Interviewer: The target is immunity 52 family protein from Gammaproteobacteria, and the binder is a 69-residue minibinder.
Target sequence: MRFEDGGALVAAIPDVKPIVIRVIQLAVELWPELDWCVLAPKDHYLRTKVFKDRQTVGWVGFCPHVLRAGDFPSADQLIDIPKRGTLIVSCPQVMDEGKRADVQRVAEIDIKLAELGYLPLFMN
Starting binder sequence: QSFFAQFRSKIREIEPNLVDAVFGDDDDAEEVEIKIAGPKLEIEITLKIFKMKLEFDLEKFLKRLAEQQ

The two are predicted to dock like this:
Amino acid sequence: MRFEDGGALVAAIPDVKPIVIRVIQLAVELWPELDWCVLAPKDHYLRTKVFKDRQTVGWVGFCPHVLRAGDFPSADQLIDIPKRGTLIVSCPQVMDEGKRADVQRVAEIDIKLAELGYLPLFMN
Amino acid sequence: QSFFAQFRSKIREIEPNLVDAVFGDDDDAEEVEIKIAGPKLEIEITLKIFKMKLEFDLEKFLKRLAEQQ
Repeated sequence: MRFEDGGALVAAIPDVKPIVIRVIQLAVELWPELDWCVLAPKDHYLRTKVFKDRQTVGWVGFCPHVLRAGDFPSADQLIDIPKRGTLIVSCPQVMDEGKRADVQRVAEIDIKLAELGYLPLFMN
Repeated sequence: QSFFAQFRSKIREIEPNLVDAVFGDDDDAEEVEIKIAGPKLEIEITLKIFKMKLEFDLEKFLKRLAEQQ
């Protein structure tokens, strides 16, 4: 078994994606005042975000808007959360911020969210 | 019980071994950072190789906190 970025999660838990999805769902459930929630590799926030001054979908993110699947062809999965918004899974496996394909998927989703006006400003 | 403790406890119900892999044990270097900027409250939780960010409407968050008193 091989350890990579995100390796401790992958090595210890065979199917980490459903667990991360459930963690974000629980956060959305626990806090009605939550406007955004994202889980991503640490270095994504510093190096691979396309918009430095906005949020990001990261690997798994919560967006407080209803989204159309046709607008997000790069996303692995959109999960509707009735009356709250949409949970977006960007990559089919753990996002690797060193993998160009994964970074590109996230970038395309963030760009589309920004075009729709759904990607909040960070710190403003 | 704090809402962070509730959050951690809820995740532990799903998969106890995952909580240890993702969060570490209770004494590990798990970092929580709180930032306020204008109308927003941001909480960052550092989870070994991941970072989780939660962004809240500050006014709603403070109202809800006051109602819990």
Structures and binding effects alike are computer predictions here, not measurements.

Interviewer: Would swapping the running best, for now the starting design, for the p.Phe56Leu + p.Phe61Tyr variant improve our predicted hit against the target?

Designer: Yes, a predicted improvement, and it becomes the running best. Binder residue 56, on strand 3, keeps its packing on the target's Trp31, Glu33 and Leu34. Residue 61, on helix 3, touches only target Glu33 as Phe but also reaches Trp31 as Tyr. That added aromatic contact may help, though the two substitutions aren't separated.

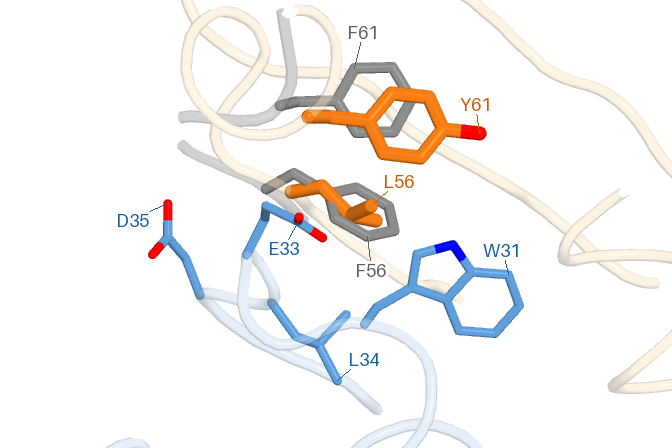
p.Phe56Leu + p.Phe61Tyr near target Trp31, Glu33, Leu34 and Asp35, with the old side chains gray, the new ones orange and the target's residues blue. Throughout, dashed lines are the polar contacts of just the one model drawn; the description keeps to bonds found in a majority of the models.

Interviewer: Is the p.Leu18Val + p.Phe50Ile variant a stronger or weaker predicted binder than the running best?

Designer: Weaker, by prediction, so the running best stays. On strand 3, binder Phe50 packs on target Leu39, Ala40, Pro41, Trp59 and Val94; Ile50 keeps only Leu39. The smaller, non-aromatic side chain probably fills this greasy site poorly. Residue 18, on helix 2, still touches target Ile19 as Val, so it offers less of an explanation.

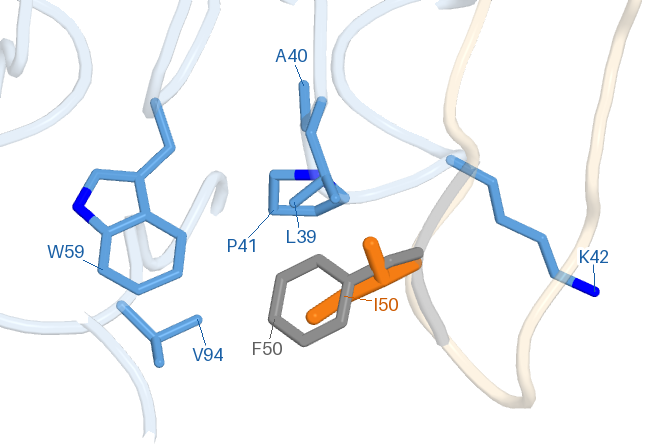
p.Phe50Ile near target Leu39, Ala40, Pro41, Lys42, Trp59 and Val94.

Interviewer: Can p.Leu56His + p.Arg64Phe be regarded as beneficial for engagement of the target?

Designer: No, it is predicted to be strongly detrimental, and the running best is kept. Leu56 packs on target Trp31, Glu33 and Leu34. Arg64, on helix 3, forms a salt bridge with target Glu33, packs on it and Pro32, and hydrogen-bonds to the backbone of Leu30. The model settles on no reliable arrangement for the variant, so its new contacts can't be read. Losing Arg64's positive charge beside Glu33 is a plausible part of the cost.

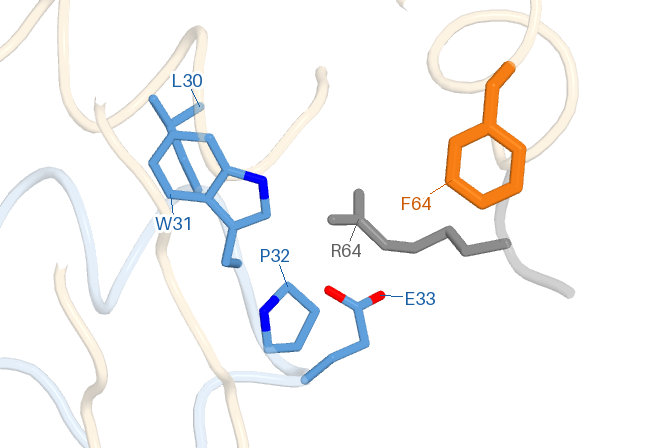
p.Arg64Phe near target Leu30, Trp31, Pro32 and Glu33, with the variant laid onto the earlier design's pose.

Interviewer: Is the p.Asp20Leu + p.Ala21Phe + p.Arg64Ile variant predicted to bind the target more strongly?

Designer: No, it appears to bind far more weakly, and the running best is unchanged. On helix 2, Asp20 has no lasting contact with the target, while Ala21 packs on target Leu9. Arg64 again gives up its charge, and with it the means to pair with target Glu33. That may contribute, but the three substitutions come together and the predicted pose is too uncertain to apportion blame.

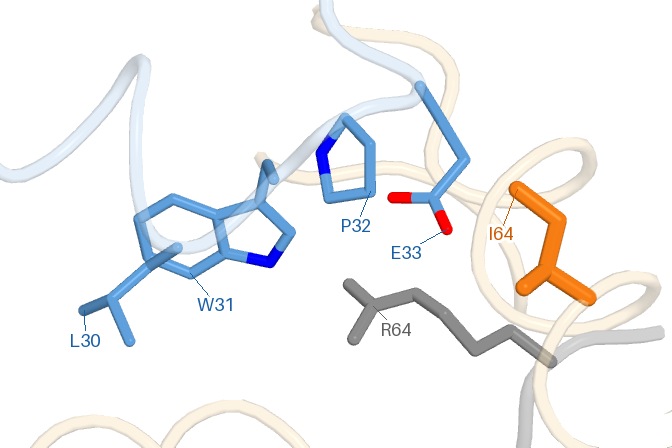
p.Arg64Ile near target Leu30, Trp31, Pro32 and Glu33, with the variant laid onto the earlier design's pose.

Interviewer: Is p.Leu47Val + p.Leu56Tyr harmful or helpful?

Designer: Harmful, apparently, and by a large predicted margin; the running best stands. Leu47, in the loop before strand 3, only grazes target Leu39. Leu56 is better engaged, against target Trp31, Glu33 and Leu34. A bulkier, more polar Tyr may suit that spot less well, but no dependable pose emerges to confirm it.

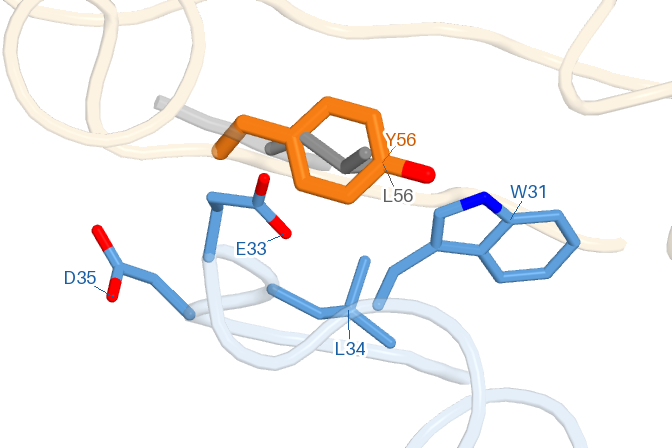
p.Leu56Tyr near target Trp31, Glu33, Leu34 and Asp35.

Interviewer: Would swapping the running best for the p.Phe7Tyr + p.Ala37Phe variant improve our predicted hit?

Designer: No, it's a predicted lateral change, and the running best is retained. Phe7, on helix 1, packs on target Val23, Leu26, Ala27, Leu30 and Trp31. Tyr7 keeps most of that packing and exchanges its packing on Val23 for a hydrogen bond to that residue's backbone. On strand 1, residue 37 touches target Met123 before and after, more firmly as Phe. Similar aromatic character at position 7 fits the small effect.

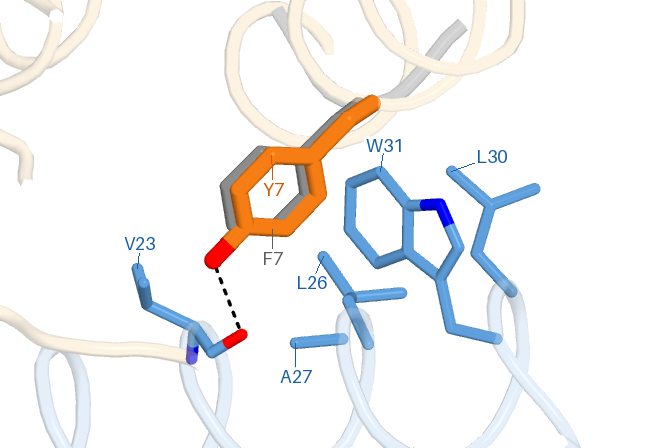
p.Phe7Tyr near target Val23, Leu26, Ala27, Leu30 and Trp31.

Interviewer: Is the p.Lys51Glu + p.Arg64Lys variant a stronger or weaker predicted binder than the running best?

Designer: Weaker, by prediction, so nothing is carried forward. Glu51, on strand 3, keeps the backbone pairing with target Ala40 and the contacts with Tyr45, and adds packing on Lys42. Lys64 preserves the salt bridge with target Glu33 and the hydrogen bond to Leu30's backbone, but loses the packing on Pro32 and Glu33. That lost packing may matter; the contacts don't settle which substitution costs more.

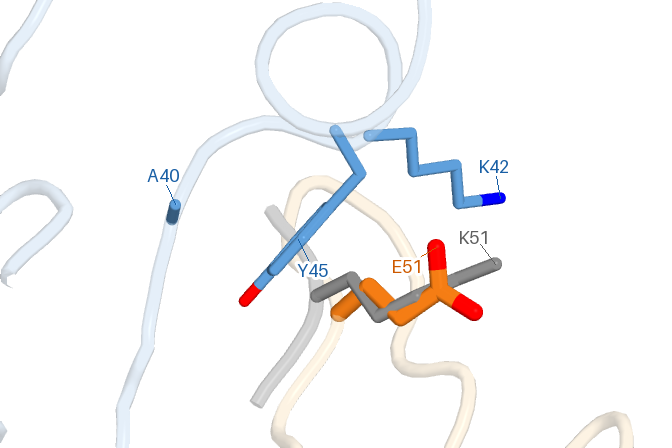
p.Lys51Glu near target Ala40, Lys42 and Tyr45.

Interviewer: Can p.Glu42Tyr + p.Glu55Gln be regarded as beneficial for engagement of the target?

Designer: Yes, it is predicted to be beneficial, and it becomes the running best. On strand 2, Glu42 has no steady partner, whereas Tyr42 packs on target Phe122 and hydrogen-bonds to the backbone of Met123. On strand 3, Gln55 keeps the backbone pairing with target Asp35 and Trp36 and the hydrogen bond to target Gln55, and now packs on Asp35. Removing a negative charge near Asp35 probably helps, as may the new Tyr contacts, but their shares are unknown.

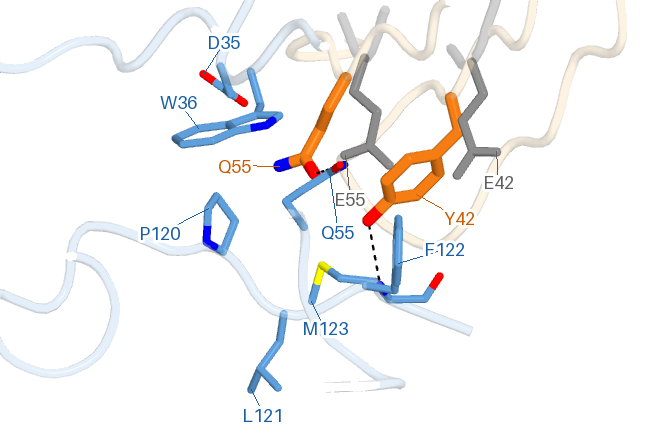
p.Glu42Tyr + p.Glu55Gln near target Asp35, Trp36, Gln55, Pro120, Leu121, Phe122 and Met123.

Interviewer: Is the p.Phe7Val + p.Leu56Ser variant predicted to bind the target more strongly?

Designer: No, it appears to bind far more weakly, and the running best holds. Phe7 packs on target Val23, Leu26, Ala27, Leu30 and Trp31, while Leu56 covers Trp31, Glu33 and Leu34. Both become smaller, and Ser56 is also polar, so lost greasy contact is a reasonable suspicion. The modelled pose is too unsure to show it.

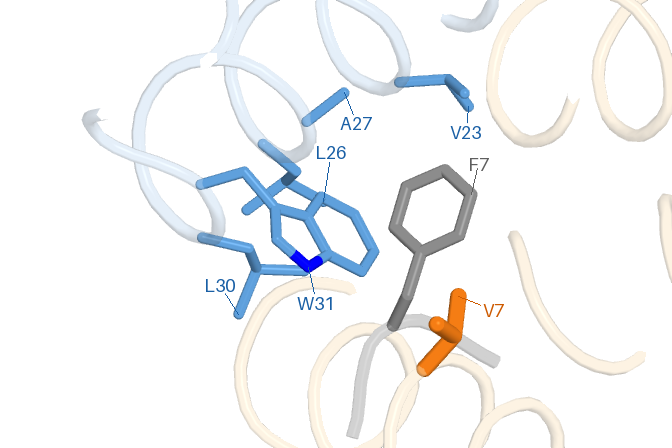
p.Phe7Val near target Val23, Leu26, Ala27, Leu30 and Trp31.

Interviewer: Is p.Phe23Trp + p.Leu47Lys harmful or helpful?

Designer: Harmful, apparently, in a plain predicted loss; the running best stays. Residue 23, on helix 2, packs on target Val23 as either Phe or Trp, and loop residue 47 has no steady contact either way. The visible losses lie elsewhere: Ile14 leaves target Arg22, Lys48 drops its backbone hydrogen bond to Lys42, and Phe50 leaves Trp59. Why these substitutions would cause that isn't clear from the contacts.

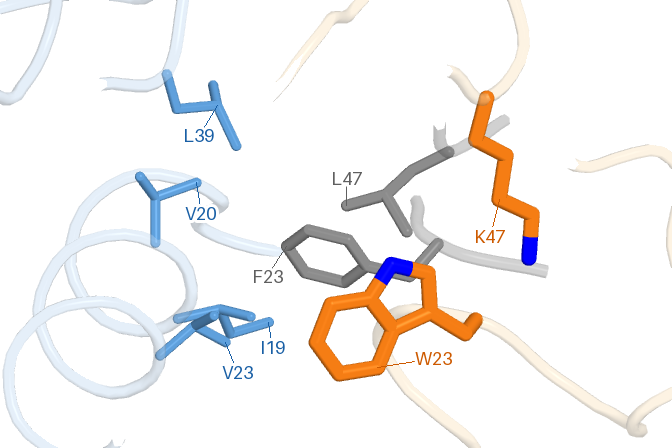
p.Phe23Trp + p.Leu47Lys, with target Ile19, Val20, Val23 and Leu39 drawn.

Interviewer: Would swapping the running best for the p.Phe23Met + p.Arg64Phe variant improve our predicted hit?

Designer: No, a predicted setback, so the running best is kept. Met23 loses Phe23's packing on target Val23. Phe64 still packs on target Pro32, but the salt bridge with Glu33 and the hydrogen bond to Leu30's backbone are gone. Binder Leu56, Asp57 and Tyr61 also lose contacts with Glu33. An uncharged side chain can't replace Arg64's salt bridge, a likely part of the loss.

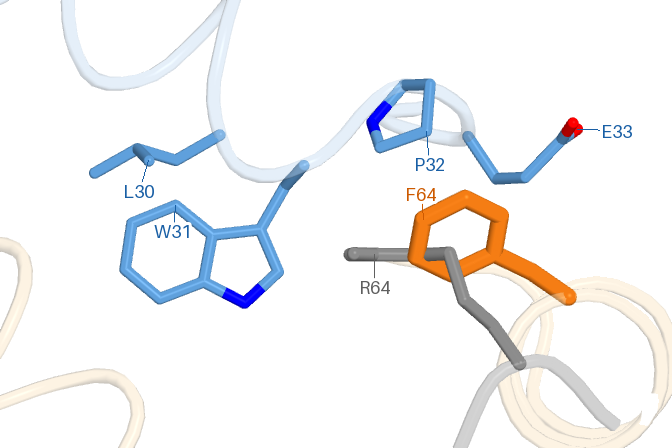
p.Arg64Phe near target Leu30, Trp31, Pro32 and Glu33.

Interviewer: Is the p.Leu18Ile + p.Lys60Ala variant a stronger or weaker predicted binder than the running best?

Designer: Neither; it is predicted to be about on par, and the running best is not replaced. Ile18, on helix 2, keeps target Ile19 and adds Ile13. Ala60, on helix 3, still packs on target Glu33 as Lys60 does. The swap from Leu to Ile is conservative in size and polarity, which fits a small effect.

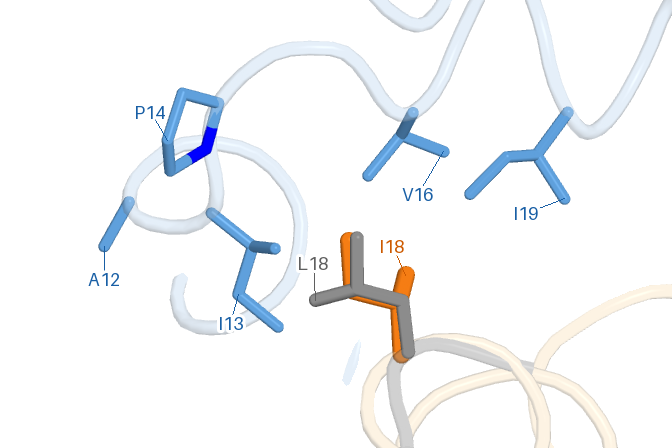
p.Leu18Ile, with target Ala12, Ile13, Pro14, Val16 and Ile19 drawn.

Interviewer: Can p.Gln6Leu + p.Thr46Val + p.Leu47Phe be regarded as beneficial for engagement of the target?

Designer: Yes, predicted beneficial, and it becomes the running best. Residue 6, on helix 1, packs on target Leu30 before and after; residue 46, on strand 2, likewise stays on Lys42. Phe47 gains only a glancing touch on Lys42, while binder Ile49 newly packs on target Val10. Leu6 is a better match in polarity for target Leu30 than Gln6, which may help, but the three aren't isolated.

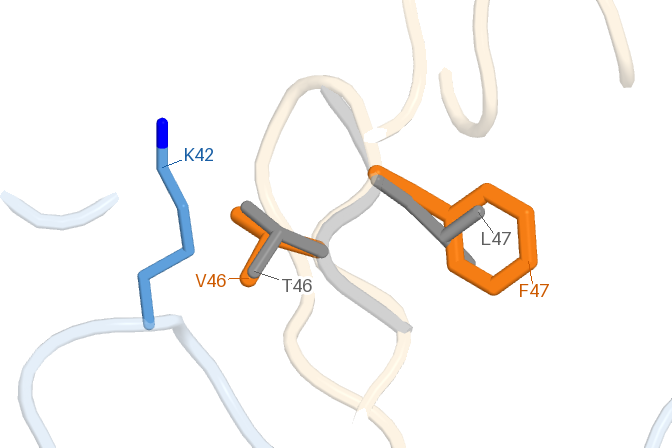
p.Thr46Val + p.Leu47Phe near target Lys42.

Interviewer: Is the p.Tyr42Phe + p.Leu56Arg variant predicted to bind the target more strongly?

Designer: No, it appears to bind far more weakly, leaving the running best in place. Tyr42 packs on target Phe122 and Met123 and hydrogen-bonds to Met123's backbone; Phe has no hydroxyl to make that bond. Arg56 puts a charge where Leu56 packs on target Trp31, Glu33 and Leu34. Either could hurt, but the model finds no trustworthy pose to decide between them.

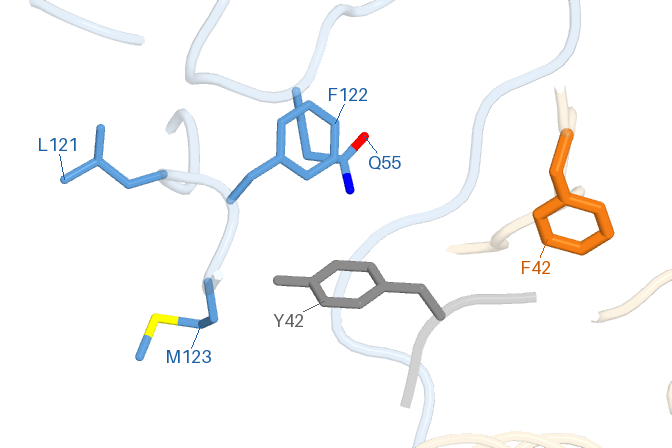
p.Tyr42Phe near target Gln55, Leu121, Phe122 and Met123, with the variant laid onto the earlier design's pose.

Interviewer: Is p.Leu18Ile + p.Ile49Asn harmful or helpful?

Designer: Helpful, apparently, and the predicted gain makes it the running best. Loop residue 49 keeps its backbone pairing with target Lys42 and its packing on Val10, and as Asn also packs on Gly6. Ile18 touches target Ile13, Asp15 and Ile19 only lightly, while binder Phe23 gains Val20. These are modest shifts that don't fully explain the gain.

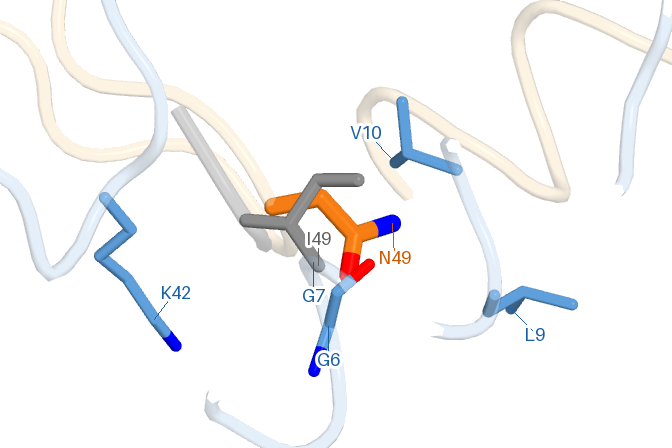
p.Ile49Asn near target Gly6, Gly7, Leu9, Val10 and Lys42.

Interviewer: Would swapping the running best for the p.Lys51Ser + p.Lys53Asp + p.Lys63Ala variant improve our predicted hit?

Designer: No, a large predicted setback, so the running best stays. On strand 3, Lys51 and Lys53 pair through their backbones with target Ala40 and Val38. In the variant the binder adopts a different pose: Ser51 merely brushes target Met123, and Asp53 has no lasting contact. Lys63, on helix 3, has none before or after. The lost strand pairing is the likeliest cost.

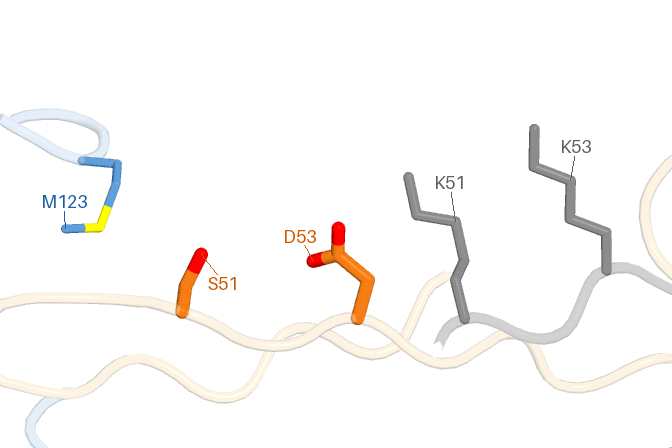
p.Lys51Ser + p.Lys53Asp near target Met123, with the old binder laid onto the new pose.

Interviewer: Is the p.Lys53Asp + p.Lys60Ala variant a stronger or weaker predicted binder than the running best?

Designer: Neither, about on par by prediction, and the running best is retained. Here Asp53 keeps the backbone pairing with target Val38, gains hydrogen bonds to Tyr45, and packs on Tyr45 and Phe122 instead of Val38. Ala60 stays against target Glu33. With the strand pairing intact, a change of charge at 53 seems tolerable.

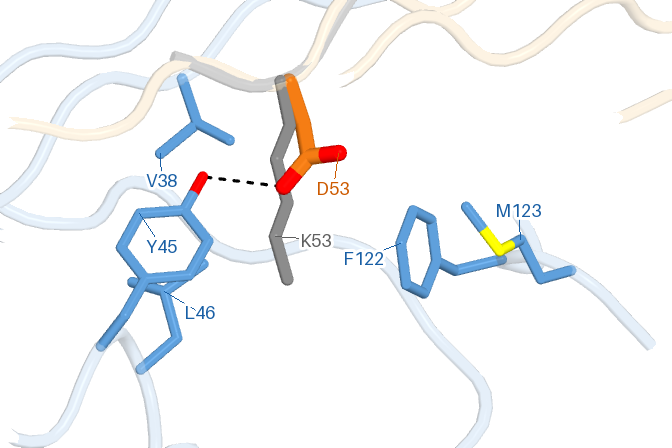
p.Lys53Asp near target Val38, Tyr45, Leu46, Phe122 and Met123.

Interviewer: Can p.Lys51Ser + p.Lys53Asp be regarded as beneficial for engagement of the target?

Designer: No, it is predicted to be strongly detrimental, and the running best is unchanged. The pose shifts again, and the backbone pairing with target Ala40 and Val38 disappears. Since the loss persists without p.Lys63Ala, that substitution isn't needed to explain it. Asp53 is tolerated alongside Ala60, so suspicion falls on Ser51 or its combination with Asp53.

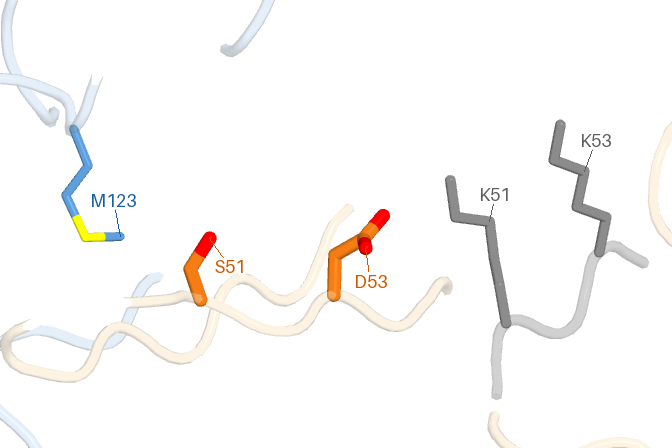
p.Lys51Ser + p.Lys53Asp near target Met123, with the old binder laid onto the new pose.

Interviewer: Is the p.Phe50His + p.Leu54Phe variant predicted to bind the target more strongly?

Designer: No, it appears to bind far more weakly, and the running best stands. Phe50 packs on target Val10, Val16, Val20, Leu39, Ala40, Pro41 and Trp59; His50 keeps only Ala40 and Pro41. Phe54, also on strand 3, leaves target Trp31 but gains Ala27 and Cys37. The more polar His probably suits the greasy site badly, though Phe54 may share the blame.

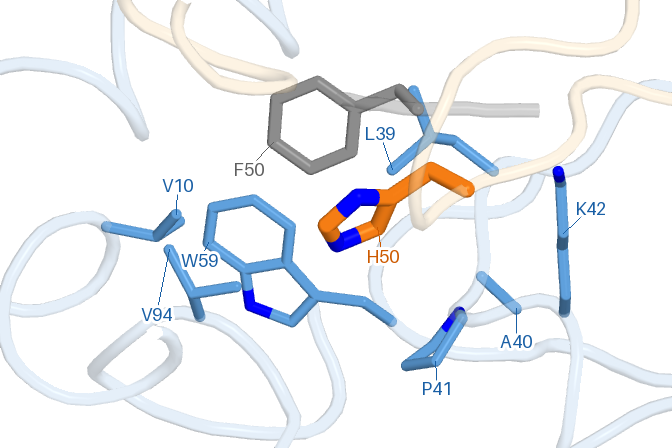
p.Phe50His near target Val10, Leu39, Ala40, Pro41, Lys42, Trp59 and Val94.

Interviewer: Which design is the overall best?

Designer: The variant that brings in p.Leu18Ile + p.Ile49Asn, on top of the earlier gains. It is predicted to bind far better than the starting design.
Final binder sequence: QSFFALFRSKIREIEPNIVDAVFGDDDDAEEVEIKIAGPKLYIEIVFKNFKMKLQLDLEKYLKRLAEQQ

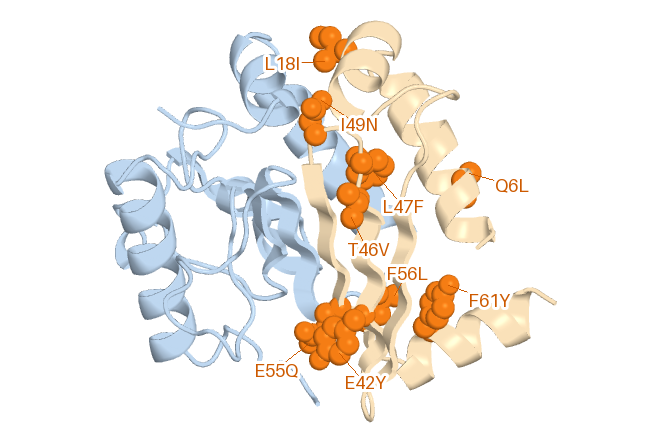
The whole final complex, with the target pale blue, the binder pale orange and the side chains that differ from the start shown as orange spheres.

Interviewer: What does this target want from a binder?

Designer: The predictions favor a strand whose backbone pairs with the target's edge from Glu33 to Lys42, through binder residues 49, 51, 53, 55 and 57. Substitutions that lose this register fare badly; Ser51 is the chief suspect.

Position 50 favors a large aromatic: both Ile and His shed contacts in the target's greasy pocket, each in a losing pair. Position 7 also seems to favor an aromatic, with Tyr about as good as Phe. Position 56 favors Leu, as His, Tyr, Ser and Arg all appear in heavily losing combinations. Position 23 probably prefers Phe to Trp or Met.

Position 64 favors Arg, which pairs with target Glu33 and packs beside it. Phe and Ile lose the charge, and Lys keeps it but loses packing, though always with other changes present. Tyr42 and Gln55 arrive together in a gain, consistent with contacts at Phe122 and Met123 and less negative charge near Asp35. Position 60 looks forgiving, since Ala there twice accompanies no real change.

So the predictions advise against polar or undersized side chains in the greasy contacts, uncharged ones opposite Glu33, and anything that disturbs the strand pairing.